# Fitting a nanobody to an Fe-S oxidoreductase

The site on this Fe-S oxidoreductase posed a problem of mixed chemistry. Its loops, helices and strands presented charged groups, nonpolar side chains and exposed backbone close together. Covering nonpolar surface is generally favorable, but a polar group stripped of its water needs a new partner.

Target sequence: MNNNREIIALLRERIPSFECVPGCHDCCGPVTTSSEEMSRLPVKTDAEHEAALNEFDCVHLGPKGCTVYGERPLICRLFGTTPRMPCPNGCRPEVMIDLKTERQIHHYIRNTRQVLV

Starting nanobody: EVQLVESGGGLVQPGGSLRLSCAASGFAFHDMQASWVRQAPGKGLEWVATIWPSGLYYYYVDSVKGRFTISRDNAKKSLYLQMNSLRAEDTAVYYCARRHFYIQAHATKHDVNHRGQGTLVTVSS

Computed backbone of the complex, before any changes:
């Protein structure tokens, strides 16, 4: 039984898409994710995780930006879609996330076990 | 000049509590996410908690969830960590840190990965 898988899929579909500046990683610092979301990402070693944290970077950050962009955790997908977490480069979707969906995402994150990506 | 100064560490018995403070200056604190990280003796850096600029969104590593509370006071440019039900494994130097949210605007990576000098928390059985 995995209710989290269904909740994540529903919430992801309600987050508007937009295009980042190519190679941008201004928001790619340490973020948390649920165990279910983590399972969608490539496995990294403890040493790789530690090295990234020492630089306050996400472990999946590469020379050209996020290497897992299509599978980003909910918190990363939310970034830029709400005025409360704006893209520093001004990128945004044509229609911003509605407030109810934004609050549901944060409620989910607050009420599930979180691990550092 | 960017400064982060941690305080509030000390020696405490298991089950006890401490409240850490971080005074920030030299940058627009209200615009930045802020974090607590810690380093236990002989170990690498471990992320503890992060709070976003509005203070409405905050997240914790699982090992401290329910015991630690991160908060911020943007008017006082201060970050806090209330630590309850402390355990021996919480022994570490605790640092407040900020993320270079706007690095491409005008700062080097060195300048934006800033953390303070740390405050030692010792939980002794």

Every structure and binding outcome here was computed, and nothing was measured. In each trial, a script made replacements in the incumbent, the best design up to that point. CDR1, CDR2 and CDR3 are the nanobody's variable loops, which sit on its framework.

## The CDR3 loop and the CDR2 face

In trial 1, changing Ala97 to Thr and Tyr102 to Phe, both in CDR3, seemed to hurt predicted binding. Ala97 had rested against target Phe56, while Tyr102 had no consistent partner. The variant could not be placed reliably, so its contacts offered no explanation. The starting design remained the incumbent.

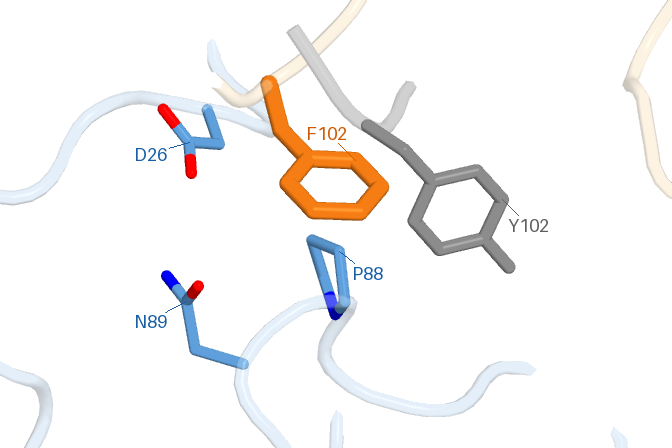
Binder Tyr102 to Phe is shown with the old side chain in gray, the new one in orange, and target Asp26, Pro88 and Asn89 in blue. Only one of the repeated predictions is pictured each time, with dashes for its possible hydrogen bonds; only those that persist from model to model count as bonds in the text.

In trial 2, Trp52 to Tyr in CDR2 made for a better predicted binder. Tryptophan had lain against target Met85, whereas tyrosine also reached target Ile75 and Phe79, suggesting that the smaller ring fitted this nonpolar patch better. Binder Gln33 also gained a hydrogen bond to the backbone of target Pro30. This variant became the incumbent.

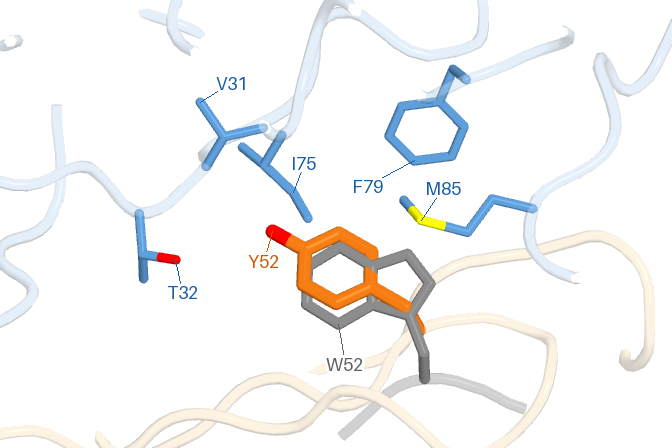
Binder Trp52 to Tyr is shown with target Val31, Thr32, Ile75, Phe79 and Met85.

Given Tyr52 to Asn and, in CDR3, His100 to Arg, the model expected diminished binding in trial 3. Asparagine gave up the nonpolar patch and only grazed target Pro86. His100 had brushed target Asp26, but in an altered pose Arg100 lay against target Cys27, Phe79 and Met85 and bonded to nearby backbone. Neither replacement could be blamed alone.

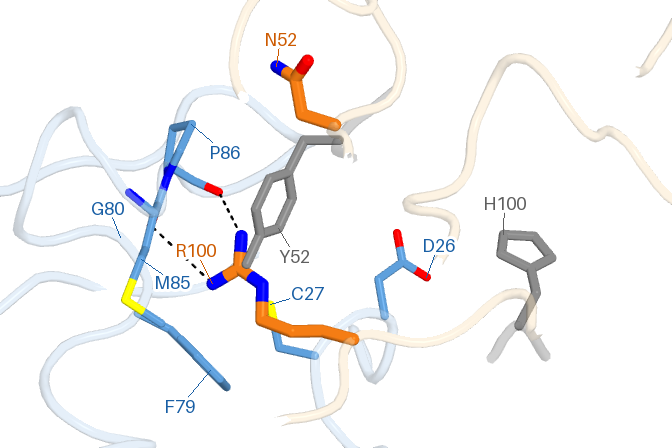
Binder Tyr52 to Asn and His100 to Arg are shown with target Asp26, Phe79, Met85 and Pro86, the old binder overlaid on the new pose.

The trial 4 variant, Tyr52 to His with Tyr57 to Phe in CDR2, was seemingly weaker when modelled with the target. Of the patch, His52 kept only target Phe79. Phe57 still met target Met85 and His106 and added Arg84, but lacked the hydroxyl that had bonded to target Glu102. Either loss could have mattered.

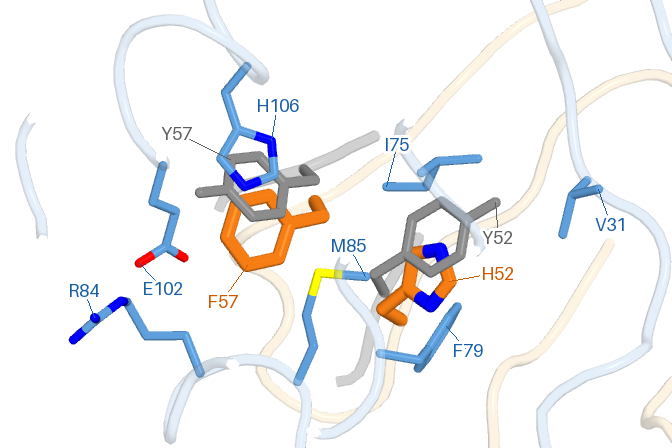
Binder Tyr52 to His and Tyr57 to Phe are shown with target Phe79, Arg84, Met85, Glu102 and His106.

Tyr52 to Ala, in trial 5, impaired predicted binding. A methyl group that scarcely reached target Met85 replaced the ring spanning the patch. Binder Tyr59 picked up target Ile75, apparently too little to compensate.

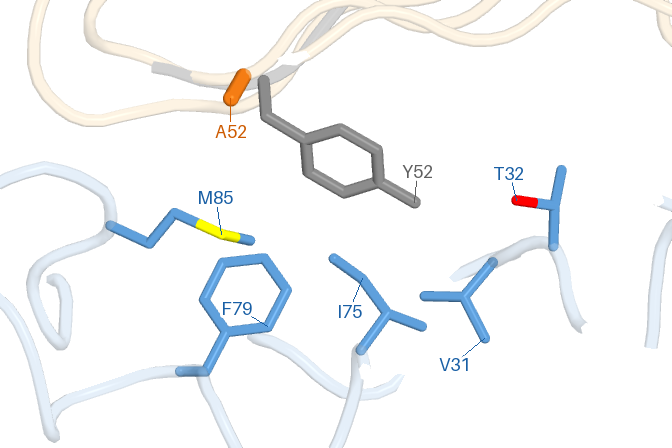
Binder Tyr52 to Ala is shown with target Ile75, Phe79 and Met85.

In trial 6, the Tyr52 to Ile variant looked like a worse predicted binder than the incumbent. Isoleucine retained target Met85 but lost Ile75 and Phe79, and the bond from binder Tyr57 to target Glu102 disappeared. Nonpolar character alone seemed insufficient without the reach of a ring.

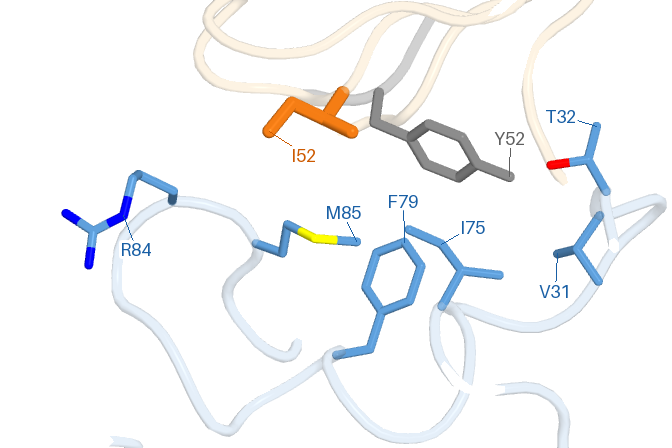
Binder Tyr52 to Ile is shown with target Ile75, Phe79, Arg84 and Met85.

## The surface around target Pro30

In trial 7, changing Ala97 to Leu and Arg99 to Phe in CDR3 seemed to hurt modelled binding. Leu97 kept the contact with target Phe56. Arg99 had formed a salt bridge with target Asp57 and hydrogen bonds to target His25 and Cys28, whereas Phe99 merely lay against target Gly29 and Pro30. Losing those polar partners was a plausible cost, though the bulkier leucine may have contributed.

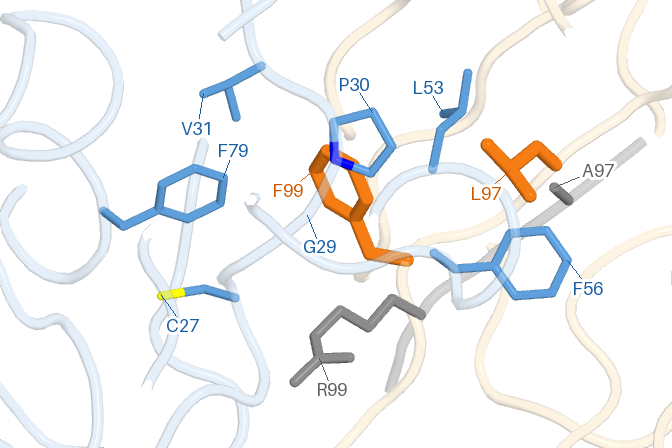
Binder Ala97 to Leu and Arg99 to Phe are shown with target Gly29, Pro30 and Phe56.

Tyr52 to Phe with His100 to Asn made for a worse predicted binder in trial 8. Phe52 covered the same patch as tyrosine, and Asn100, like histidine, only brushed target Asp26. Elsewhere, binder Gln33 lost its bond to target Pro30. The missing hydroxyl may have mattered, but contacts at the replaced positions did not explain the result.

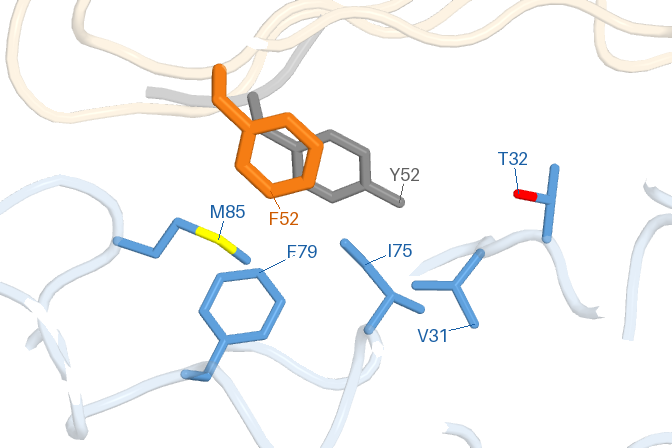
Binder Tyr52 to Phe is shown with target Thr32, Ile75, Phe79 and Met85.

Given Gln33 to Tyr in CDR1 and Tyr102 to Ser, the model expected improved binding in trial 9. Tyr33 preserved the hydrogen bond to the backbone of target Pro30 while adding packing against target Pro30, Phe56 and Phe79. Ser102 made a backbone hydrogen bond to target Asp26, which tyrosine had only skimmed. Either the added ring or the closer loop contact could have helped, and both replacements joined Tyr52 in the new incumbent.

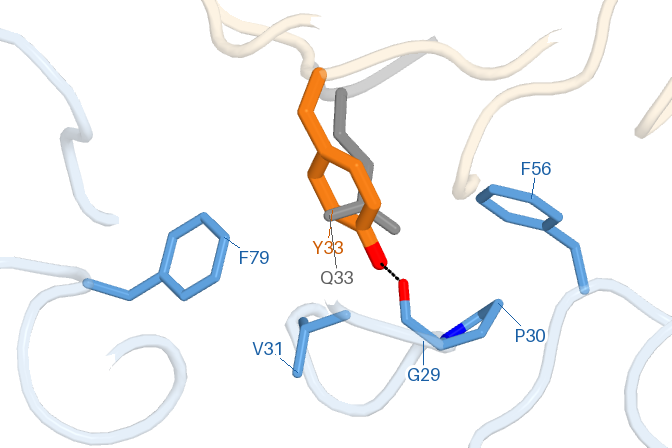
Binder Gln33 to Tyr is shown with target Gly29, Pro30, Phe56 and Phe79.

Modelled in the complex, the trial 10 variant, Asp31 to Ile in CDR1 with Tyr57 to His, was seemingly a far weaker binder. The pose changed, and position 31 lost its faint contact with target Pro86. His57 met that proline instead, abandoning tyrosine's packing with target Arg84 and His106 and its bond to Glu102. The shorter ring may have been unable to hold these partners, but its effect was not isolated.

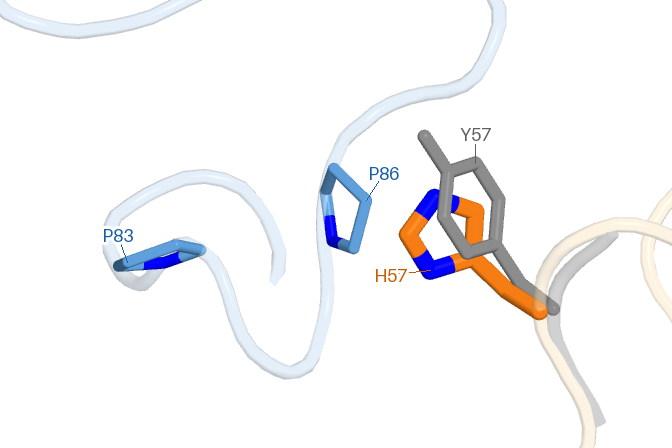
Binder Tyr57 to His is shown with target Pro83 and Pro86, the old binder overlaid on the new pose.

## The loop at target Phe56 and Asp57

Arg99 to Tyr, in trial 11, greatly impaired predicted binding. Arginine had paired with target Asp57 and bonded to the backbone of target His25, Asp26 and Phe56. Tyrosine only grazed target Gly29 and Phe56, and binder Tyr33 lost its hold on target Pro30 and Phe56. This lone replacement suggested that a flexible, positive side chain suited the acidic surroundings and supported neighboring contacts.

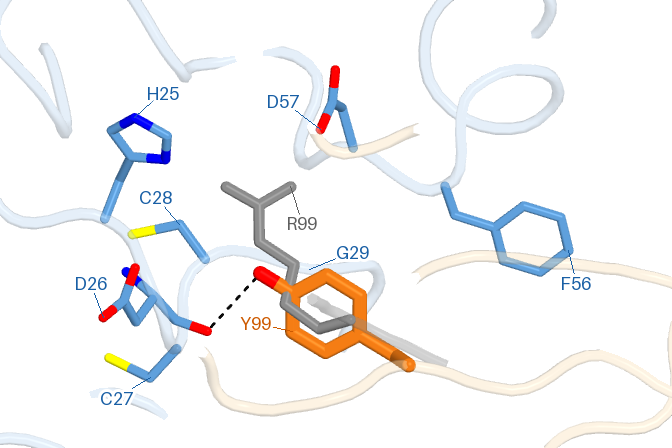
Binder Arg99 to Tyr is shown with target His25, Asp26, Gly29, Phe56 and Asp57.

In trial 12, the variant with Ser35 to Ile in CDR1 and Arg99 to Tyr looked far worse than the incumbent in the prediction. Ile35, like serine, touched target Phe56. This time Tyr99 settled against target Cys28, Gly29, Pro30 and Phe56 and bonded to the Cys28 backbone. The salt bridge was still absent, and packing apparently could not stand in for it.

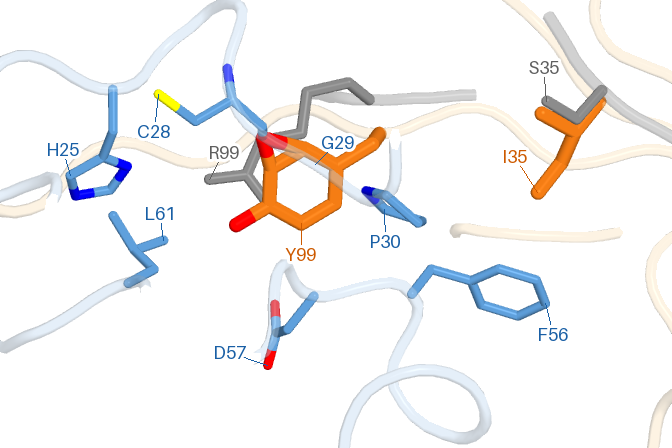
Binder Ser35 to Ile and Arg99 to Tyr are shown with target Cys28, Gly29, Pro30, Phe56 and Asp57.

In trial 13, changing Arg99 to Lys and Phe101 to Gly in CDR3 seemed to do little to predicted binding. Lysine lost arginine's hydrogen bonds to the target backbone but kept the salt bridge with target Asp57. Gly101 gave up packing with target Asp26 and Pro88, retaining only a light touch on Asp26. Charge therefore appeared to be the main requirement at position 99. The incumbent was retained.

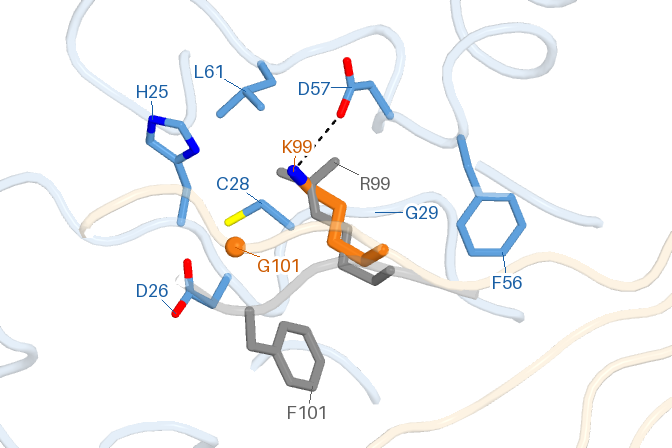
Binder Arg99 to Lys and Phe101 to Gly are shown with target Asp26, Cys28, Gly29 and Asp57.

## CDR1 and the rim of the site

Tyr33 to Trp with Tyr57 to Thr made for a far worse predicted binder in trial 14. In a different pose, Trp33 lay against target Asp26 and Pro88, away from tyrosine's partners Pro30, Phe56 and Phe79. Thr57 had no stable contact in place of those with target Arg84, Glu102 and His106. Extra bulk at one position, lost reach at the other, or both may have displaced the binder.

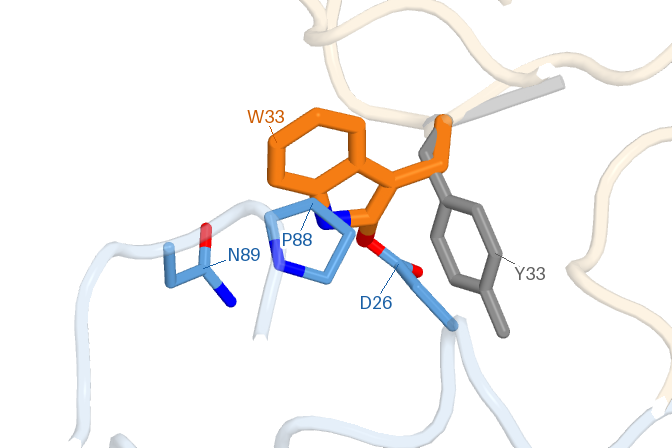
Binder Tyr33 to Trp is shown with target Asp26, Pro88 and Asn89, the old binder overlaid on the new pose.

Given Asp31 to Trp, the model expected essentially unaltered binding in trial 15. Aspartate had hardly reached target Pro86, while tryptophan spread across target Pro86, Cys87 and Pro88. The added contact brought no evident benefit, perhaps because the ring stayed partly exposed, and the replacement was not kept.

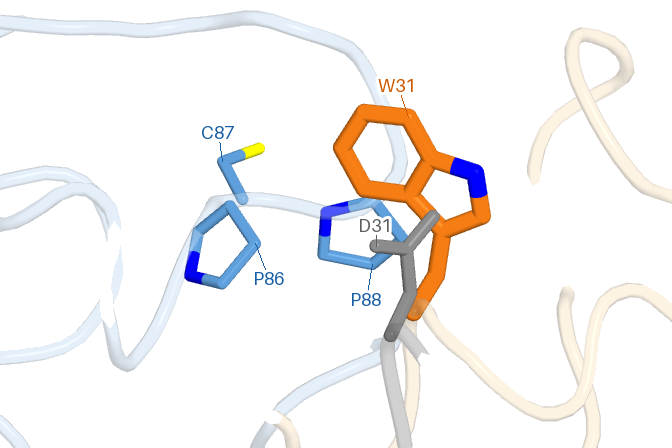
Binder Asp31 to Trp is shown with target Pro86, Cys87 and Pro88.

The trial 16 variant, Asp31 to Thr with His100 to Arg, was seemingly stronger in the modelled complex. Thr31 remained peripheral, brushing target Pro86 and Pro88. Arg100 exchanged histidine's faint contact with target Asp26 for a salt bridge to target Glu55 and a hydrogen bond to its backbone, while binder Ser102 gained contact with target His25. The new charge pair was a likely contributor, though it was not isolated and had not formed in the different pose of trial 3. Both replacements were kept.

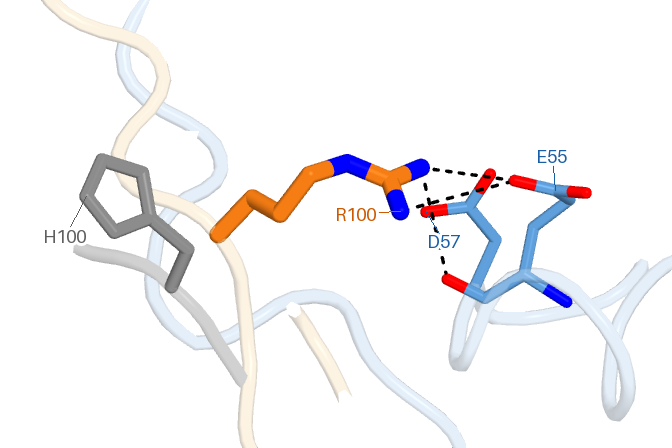
Binder His100 to Arg is shown with target Glu55 and Asp57.

## The interface as a whole

The best design came from trial 16 and carried Asp31 to Thr, Gln33 to Tyr, Trp52 to Tyr, His100 to Arg and Tyr102 to Ser. It was predicted to bind far better than the starting nanobody, with a confidently modelled interface.

Final sequence: EVQLVESGGGLVQPGGSLRLSCAASGFAFHTMYASWVRQAPGKGLEWVATIYPSGLYYYYVDSVKGRFTISRDNAKKSLYLQMNSLRAEDTAVYYCARRRFSIQAHATKHDVNHRGQGTLVTVSS

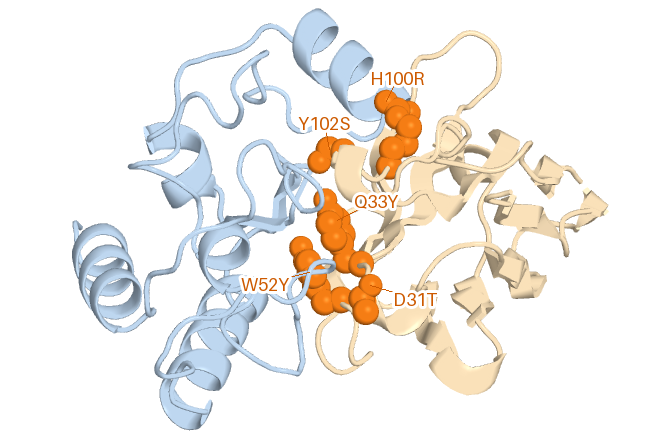
The final complex is shown with the target in pale blue, the binder in pale orange, and side chains that differ from the start as orange spheres.

The predictions favored tyrosines at binder positions 33 and 52, combining ring packing with hydrogen bonding. In the final design, Tyr33 covered target Pro30, Phe56 and Phe79 and bonded to backbone, while Tyr52 covered target Ile75, Phe79 and Met85 and bonded to Thr32. Binder Tyr57 and Tyr59 engaged the target helix bearing Glu102 and His106. Every variant lacking Tyr57 fared worse, although each carried another replacement. The framework's Leu45, Trp47 and Asp62 also made contacts but were never varied.

In CDR3, the predictions favored a positive charge at position 99 facing target Asp57 and, less certainly, arginine at 100 facing target Glu55 and serine at 102 beside target Asp26. They argued against aromatic rings at binder position 99 and small or aliphatic side chains at 52, and gave no reason to add bulk at 31 merely to touch more of the target.